# Side-chain chemistry of a minibinder against a pectinesterase inhibitor domain

The site on this pectinesterase inhibitor domain-containing protein from Brassicales posed a mixed chemical problem. Its helices displayed acidic side chains alongside threonines and leucines, so a binder had to cover nonpolar surface while accommodating groups that are costly to remove from water.

Target sequence: MSSSITVSLIFFLLSLGSTSSLPSKRSGYVQNACSVTHYQNLCVQSLAPFSSVAKNSPSKWARAGVSVAISDNKDVLRSLLRMRRSAFGKRDRVALSDCRELLQDSLDNLHKSLAVLRTLRAGEFQEQMSDLATWLSTALTDKDTCLDGFEKTSAKSAMVRMIRRRVTTSMYMSSISLALLNKLAANGL

Starting minibinder, 64 residues: RYFLAIYLIFRQKKKLFIRQKKRGSFNEDRFFSLLKNLEIFENVDEKSLYDDFEKVMRVLERSE

Predicted complex (target, then binder):
């Protein structure tokens, strides 16, 4: 215990005091933005490229989060559409069909969200935040509903495990976007 | 209160939700936990949220 704590403290202090460079402004921006999310590592990894544009702007971070969620949702939906129904048992074929529909619904809600985030208006702000919150919550819960459709015993299927992994990550991206939206709503325009 | 917000989350997927519930693949307690942690319900009265969630579930179940 003491040796591990001592080494960690010394290493931390040396990083702050002895290096010729501090963490870049880009690194600080995304870490600060992601601090309000439940998935900070995923948030930082996914949104780091937006640091120079978004900086300290809650509205730009919310746009970035939704943009990445859209890209991910499209990739997952494309993967689902390419899967052969014959690879699944009877109930899981229904589940796959449901998931395709749900990820399309999720994508539609994310697109509406991005469109509004690009046109925020002070006079409409509360209504815009309410609509965005509903749409992002719908997108998130669509992914949860997709996962609920697969039978418990389907965990043995490599294909079902892949679906669960990809859709779960996509659900996390919707959660990140919703947290960034909530920060925007609290901040005001 | 929370009823309209919860209902709107289900509006476009109502038929699919009913189908899943009939199959026994919808976990109501887990879904409520998901709702409780949504950012749109931050600083919420959990009891009021649960009551409105149950009302929405009953409304969805009665409609075909």
């Amino acid at each position: 215990m003491s040796s591990s704590i001592t080494v960690s403290l010394i290493f931390f202090l040396l990083s702050l005091g002895s290096t010729s460079s501090l963490p870049s402004k880009r690194s600080g921006y995304v870490q600060n933005a992601c601090s309000v999310t439940h998935y900070q590592n995923l948030c930082v990894q996914s949104l780091a490229p937006f640091s120079s544009v978004a900086k300290n702007s809650p509205s730009k971070w919310a746009r970035a989060g939704v943009s990445v969620a859209i890209s991910d949702n499209k990739d997952v939906l494309r993967s689902l559409l390419r899967m052969r129904r014959s690879a699944f048992g009877k109930r899981d074929r229904v589940a796959l069909s449901d998931c395709r529909e749900l990820l399309q619904d999720s994508l539609d809600n994310l697109h509406k969200s991005l469109a509004v985030l690009r046109t925020l208006r002070a006079g409409e702000f509360q209504e815009q935040m309410s609509d965005l919150a509903t749409w992002l919550s719908t997108a998130l819960t669509d992914k949860d509903t997709c996962l609920d459709g697969f039978e418990k015993t389907s965990a043995k299927s490599a294909m079902v495990r892949m679906i669960r992994r990809r859709v779960t990550t996509s659900m996390y991206m919707s959660s990140i976007s919703l947290a960034l939206l909530n920060k925007l709503a609290a901040n005001g325009l | 209160r929370y009823f309209l917000a919860i209902y709107l989350i289900f509006r476009q997927k109502k038929k699919l939700f009913i189908r899943q519930k009939k199959r026994g693949s919808f976990n109501e307690d887990r879904f409520f936990s998901l709702l409780k942690n949504l950012e749109i319900f931050e600083n919420v009265d959990e009891k009021s949220l649960y009551d409105d969630f149950e009302k929405v579930m009953r409304v969805l179940e009665r409609s075909e």

All structures and binding outcomes described here were computed, and none was measured. Each variant was made from the best design so far, called the baseline, and compared with it. Replacements always refer to binder residues.

## 1. L16→D

With L16→D, predicted target binding was diminished. In the binder's second helix, L16 had rested against target D98 and L102, whereas the variant could not be placed reliably. Aspartate probably offered too little nonpolar surface to L102 and brought a repelling charge near D98. The starting design remained the baseline.

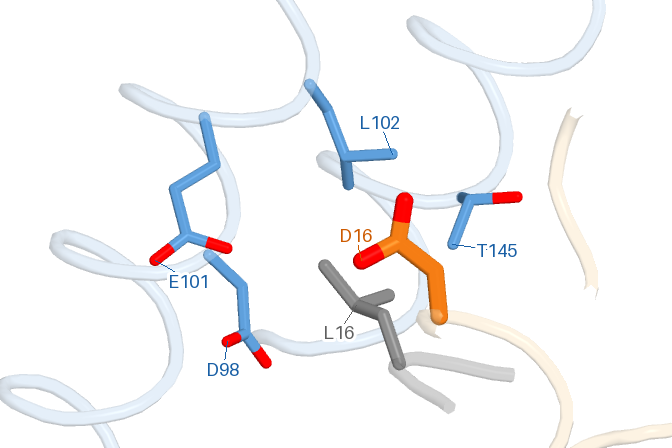
L16→D near target D98, E101, L102 and T145, with the old side chain in gray, the new one in orange and target residues in blue. Throughout, dashed lines are the polar contacts of just the one model drawn; the text goes by what most predictions agree on, which may be fewer bonds.

## 2. I9→L/N27→L

The I9→L/N27→L variant was predicted to bind less strongly and was dropped. Binder I9, in the first helix, had packed against target S137 and T141, while binder loop residue N27 only grazed target D148. No dependable arrangement of the complex emerged. Leucine may have fitted poorly at position 9 or been unwelcome beside the acid at position 27, but the effects could not be separated.

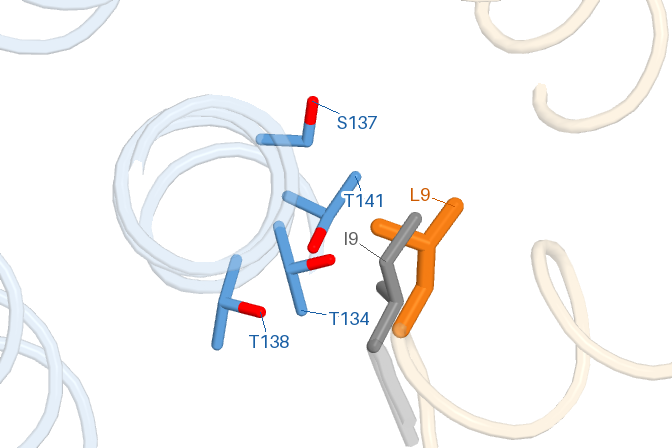
I9→L with target T134, S137, T138 and T141.

## 3. I9→V/S25→N

The binder was altered by I9→V/S25→N, and its modelled grip stayed about as it was. V9 retained the packing against target S137 and T141, and loop position 25 still only brushed target D148 and G149. Valine shares isoleucine's branching at the β-carbon, which may have preserved the fit. Neither replacement was carried forward.

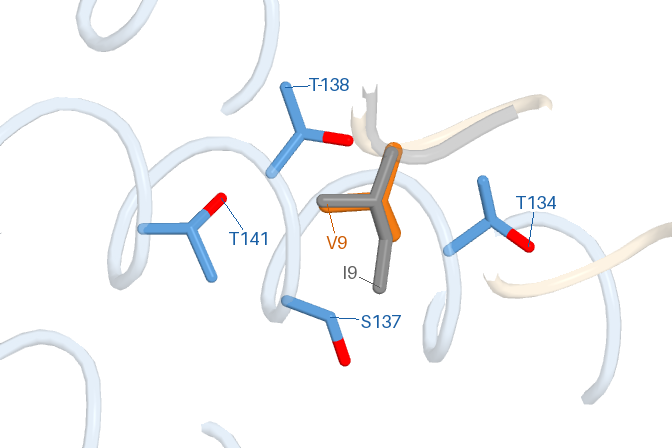
I9→V beside target T134, S137, T138 and T141.

## 4. L38→I

The complex bearing L38→I was predicted to be about as tight as the baseline. This binder loop position kept its contacts with target L140 and L178 and added S137, while binder E42 lost its hydrogen bond to target N182. The nonpolar patch apparently accepted either aliphatic isomer, and leucine was retained.

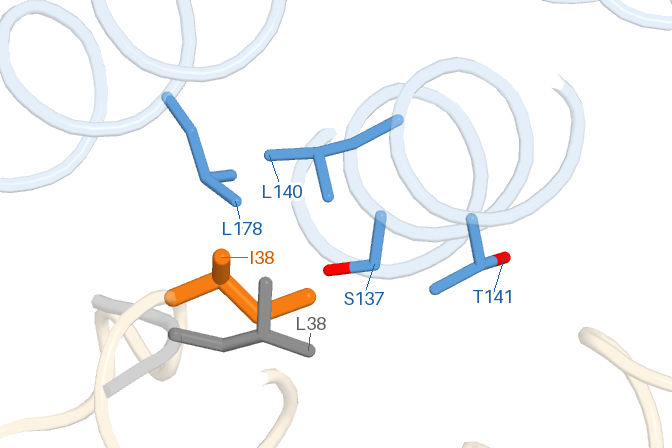
L38→I among target S137, L140, T141 and L178.

## 5. L34→I

The L34→I variant, modelled with the target, was seemingly no different as a binder. In the binder's third helix, L34 had lain against target L140 and D144, whereas isoleucine reached only D144. The L140 contact therefore seemed dispensable at this position. The baseline did not change.

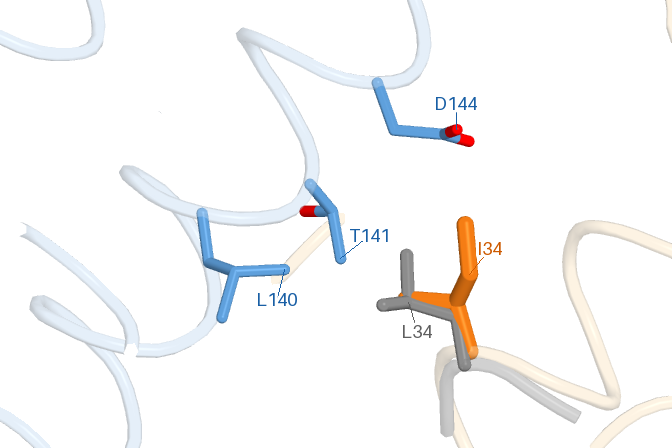
L34→I next to target L140, T141 and D144.

## 6. N27→A/E39→D

The N27→A/E39→D variant's predicted affinity was roughly maintained. Binder position 27 stayed at the fringe of target D148. In the loop after the binder's third helix, the shorter D39 kept the hydrogen bond to target H38, gave up packing against A179 and N182, and formed a backbone hydrogen bond with N182. With contacts also shifting elsewhere, gains and losses may have balanced. The pair was not adopted.

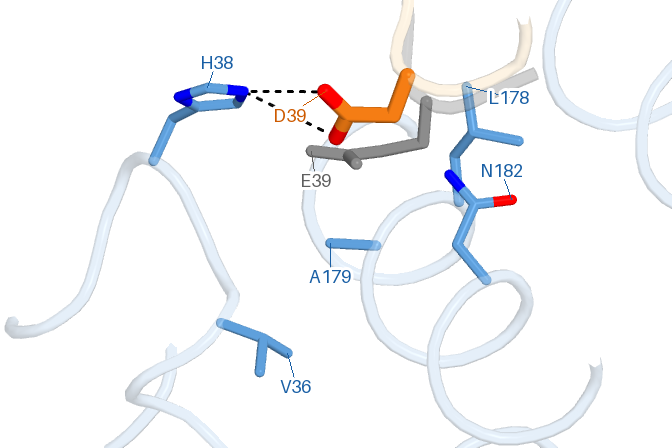
E39→D with target V36, H38, L178, A179 and N182.

## 7. R30→L

In the R30→L mutant, computed binding was reduced. R30, in the binder's third helix, had formed salt bridges with target D144 and D148, and the mutant's position on the target was uncertain. Leucine cannot pair with carboxylates, so losing the charged partner for these acids was a plausible cause. Arginine stayed.

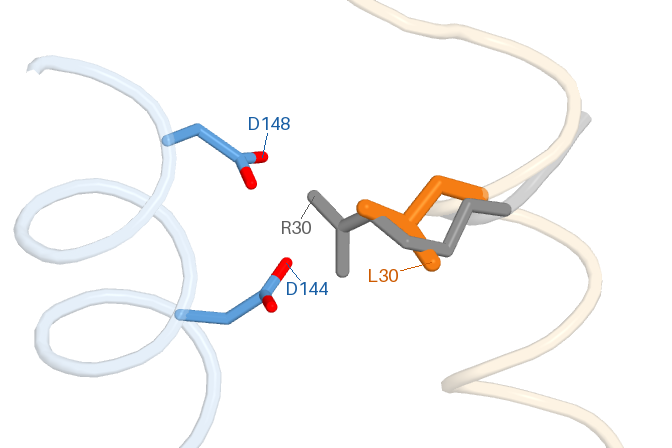
R30→L facing target D144 and D148.

## 8. I9→A

The I9→A variant was expected to bind less strongly and was set aside. No reliable binding geometry was obtained, but a methyl group was probably too small to cover target S137 and T141 as isoleucine had. Together with the valine and leucine variants, each of which carried another replacement, this suggested a preference for a β-branched side chain.

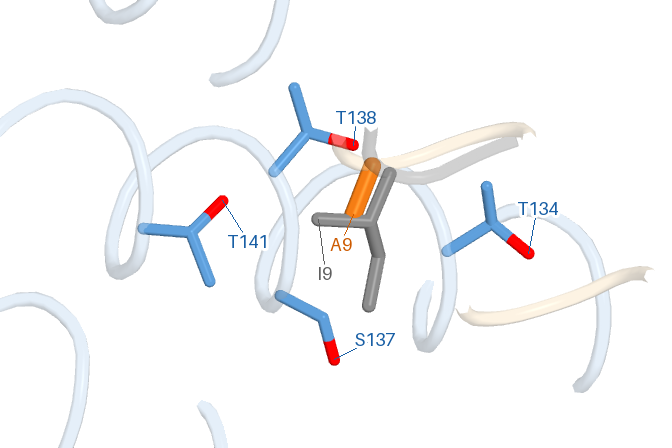
I9→A against target T134, S137, T138 and T141.

## 9. N37→L

Altering the binder by N37→L loosened its predicted grip. N37, at the end of the binder's third helix, had made only glancing contact with target H38, and the variant had no well-defined placement. The contacts did not explain this result. Asparagine was kept.

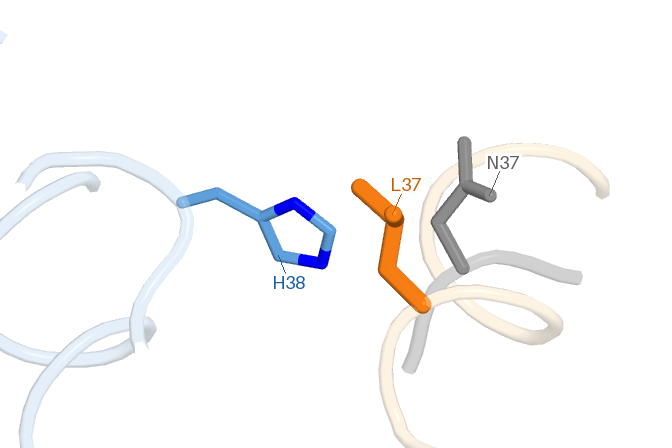
N37→L near target H38.

## 10. R23→P

The modelled complex bearing R23→P was likely looser than the baseline. R23, in the binder's second helix, had formed a salt bridge with target D98, and no trustworthy pose was found after the replacement. Proline removes the positive charge and lacks the backbone NH used in helical hydrogen bonding, so either change could have contributed. It was not retained.

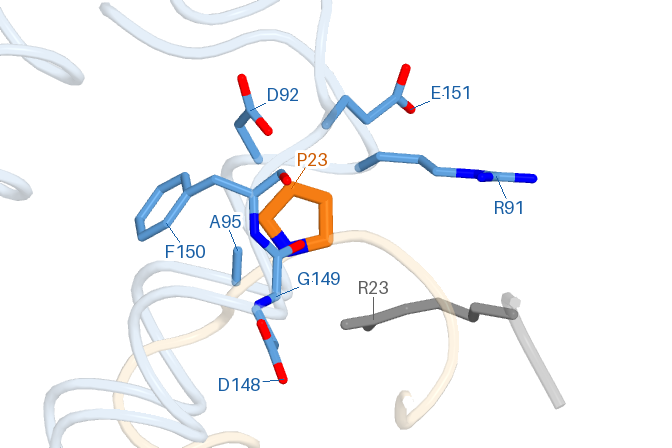
R23→P laid onto the earlier design's pose, with target R91, D92, A95, D148, G149, F150 and E151.

## 11. R30→Q/L38→F

Modelled with the target, the R30→Q/L38→F variant was seemingly a weaker binder, and it was discarded. Its binding mode was unresolved. Neutral glutamine could not reproduce arginine's salt bridges with target D144 and D148, and phenylalanine may have been too bulky for leucine's place by target L140 and L178. This variant alone could not apportion the loss.

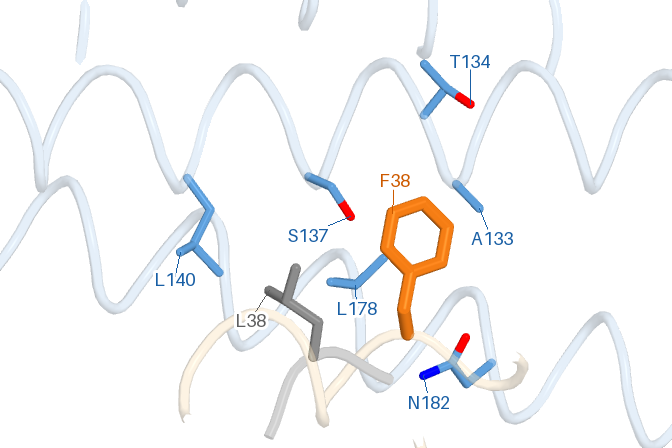
L38→F with target A133, T134, S137, L140, L178 and N182.

## 12. Q20→M/F31→H

The Q20→M/F31→H variant's predicted affinity increased, and it became the baseline. In the binder's second helix, Q20 had hydrogen-bonded to the backbone of target T145, whereas M20 packed against T145 and D148. In the third helix, binder F31 had leaned on target T141, whereas H31 lay against T145 and hydrogen-bonded to both T145 and D148.

The positions thus roughly traded roles, with methionine supplying flexible packing and histidine a polar ring suited to a hydroxyl and a carboxylate. Backbone hydrogen bonds also appeared from binder I9 to target T138 and from binder N27 to target D148, while the links from binder L8 to target T134 and binder E42 to target N182 disappeared. Neither replacement could be credited alone.

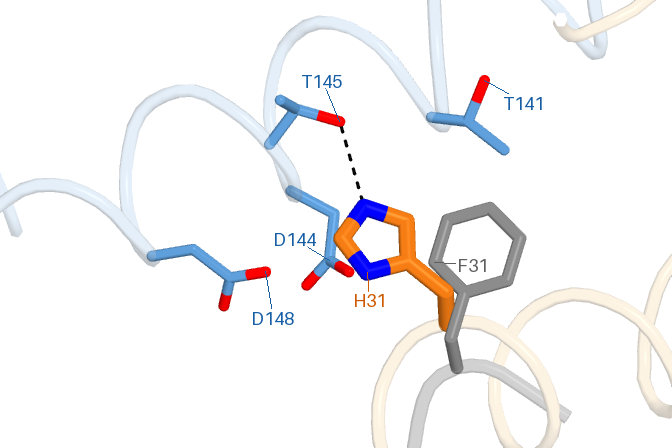
F31→H beside target T141, D144, T145 and D148.

## 13. L34→M

With L34→M, predicted binding was enhanced, and the replacement was carried forward. In the baseline, binder L34 touched target L140, T141 and D144, of which methionine kept L140 and D144. Among other shifts, binder F10 and F17 gained packing against target T141 and T145, respectively. Since methionine itself gained no partner, its flexible, unbranched chain may have helped by letting neighbouring residues settle.

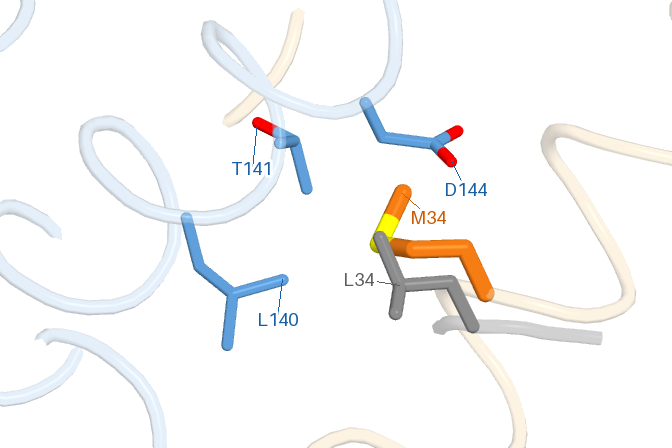
L34→M among target L140, T141 and D144.

## 14. Q12→S

The Q12→S variant was predicted to bind more strongly and became the baseline. In the loop after the binder's first helix, Q12 had scarcely reached target D105 and N109, whereas serine formed a hydrogen bond with D105. Its short side chain probably presented a donor to the carboxylate with little loss of freedom. The gain came even though binder R30 lost its salt bridge with target D148 and its hydrogen bond to the D144 backbone, and approached the like charge of target R164.

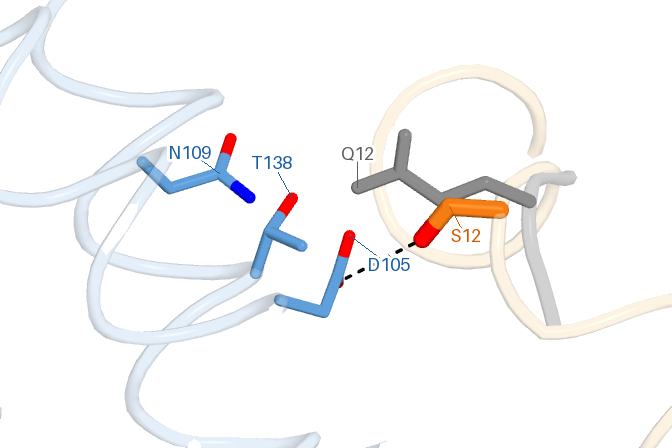
Q12→S with target D105, N109 and T138.

## 15. L38→F

The binder was altered by L38→F, and its computed grip was greatly loosened. Leucine had contacted target L140, T141 and L178, while phenylalanine lay against S137, L140 and T141. Contacts also shifted as far away as binder K13 and L16. Given that isoleucine had been tolerated here, the large, rigid ring probably disturbed how the binder sat on the target, although the contacts alone did not explain the size of the drop. Leucine stayed.

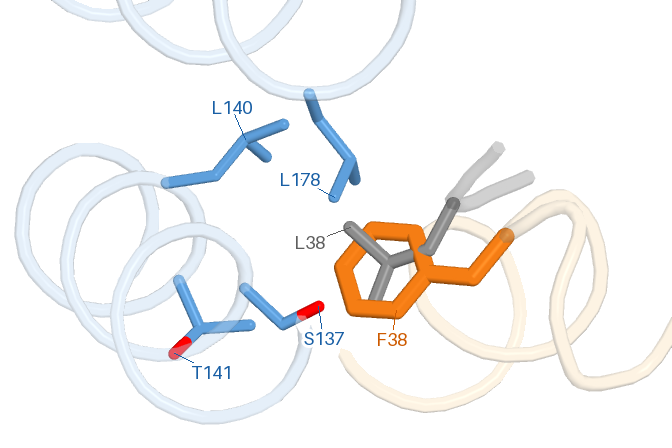
L38→F against target S137, L140, T141 and L178.

## 16. L16→V/N27→H

The complex bearing L16→V/N27→H was predicted to be tighter than the baseline, and both replacements were kept. V16 preserved the packing against target D98 and L102 and added E101. H27 retained the backbone hydrogen bond to target D148 and added side-chain hydrogen bonding and packing with it.

Binder R30 regained its salt bridge with target D148, and binder H31 exchanged a hydrogen bond to target T145 for one to D148, while binder L38 lost touch with target L178. Fuller engagement of D148 may have driven the gain, but neither replacement was tested alone.

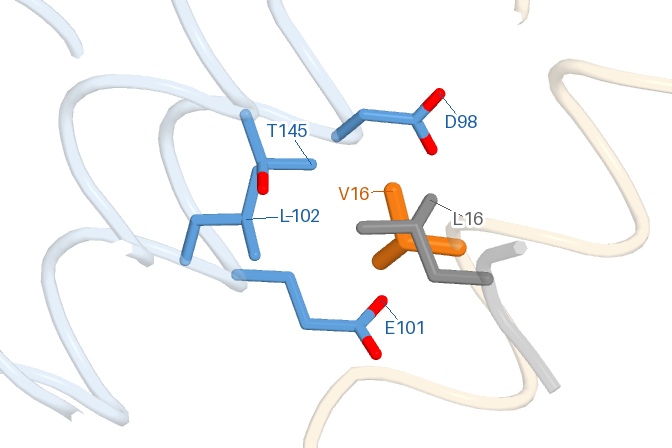
L16→V near target D98, E101, L102 and T145.

## The resulting design

The best design overall carried Q12→S/L16→V/Q20→M/N27→H/F31→H/L34→M. It was predicted to bind far better than the starting design, and its interface was modelled with confidence.

Final sequence: RYFLAIYLIFRSKKKVFIRMKKRGSFHEDRHFSMLKNLEIFENVDEKSLYDDFEKVMRVLERSE

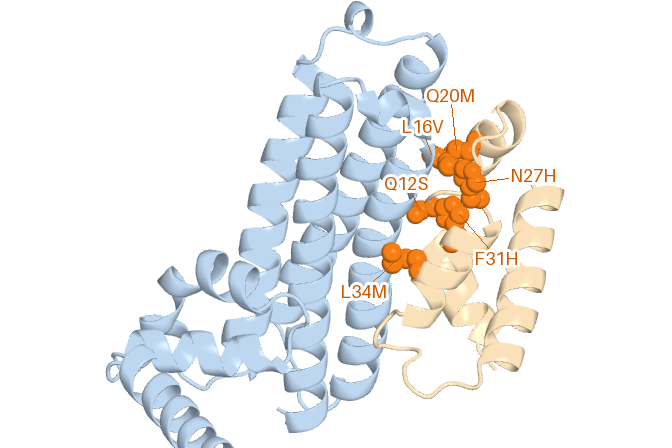
The whole final complex, with the target in pale blue, the binder in pale orange and side chains that differ from the start as orange spheres.

## What this target wanted from a binder

The predictions favored positive charges and hydrogen-bond donors opposite the target's acids. In the final complex, binder K13 paired with target D142, binder R19 and R23 with target D98, and binder R30 with target D144 and D148. A small hydroxyl side chain at binder position 12 suited target D105. Histidines at binder positions 27 and 31 engaged target D148, although each arrived with another replacement.

For packing, the predictions favored β-branched isoleucine or valine at binder position 9 against target S137 and T141, and leucine or valine at position 16 against target L102. Methionine suited binder position 34 beside target L140 and, alongside binder H31, position 20 over target T145. Leucine or isoleucine served at binder position 38.

The changes to avoid, by these predictions, were an acid at binder position 16, alanine at 9, proline at 23, loss of arginine at 30, leucine at 37 and, most markedly, phenylalanine at 38.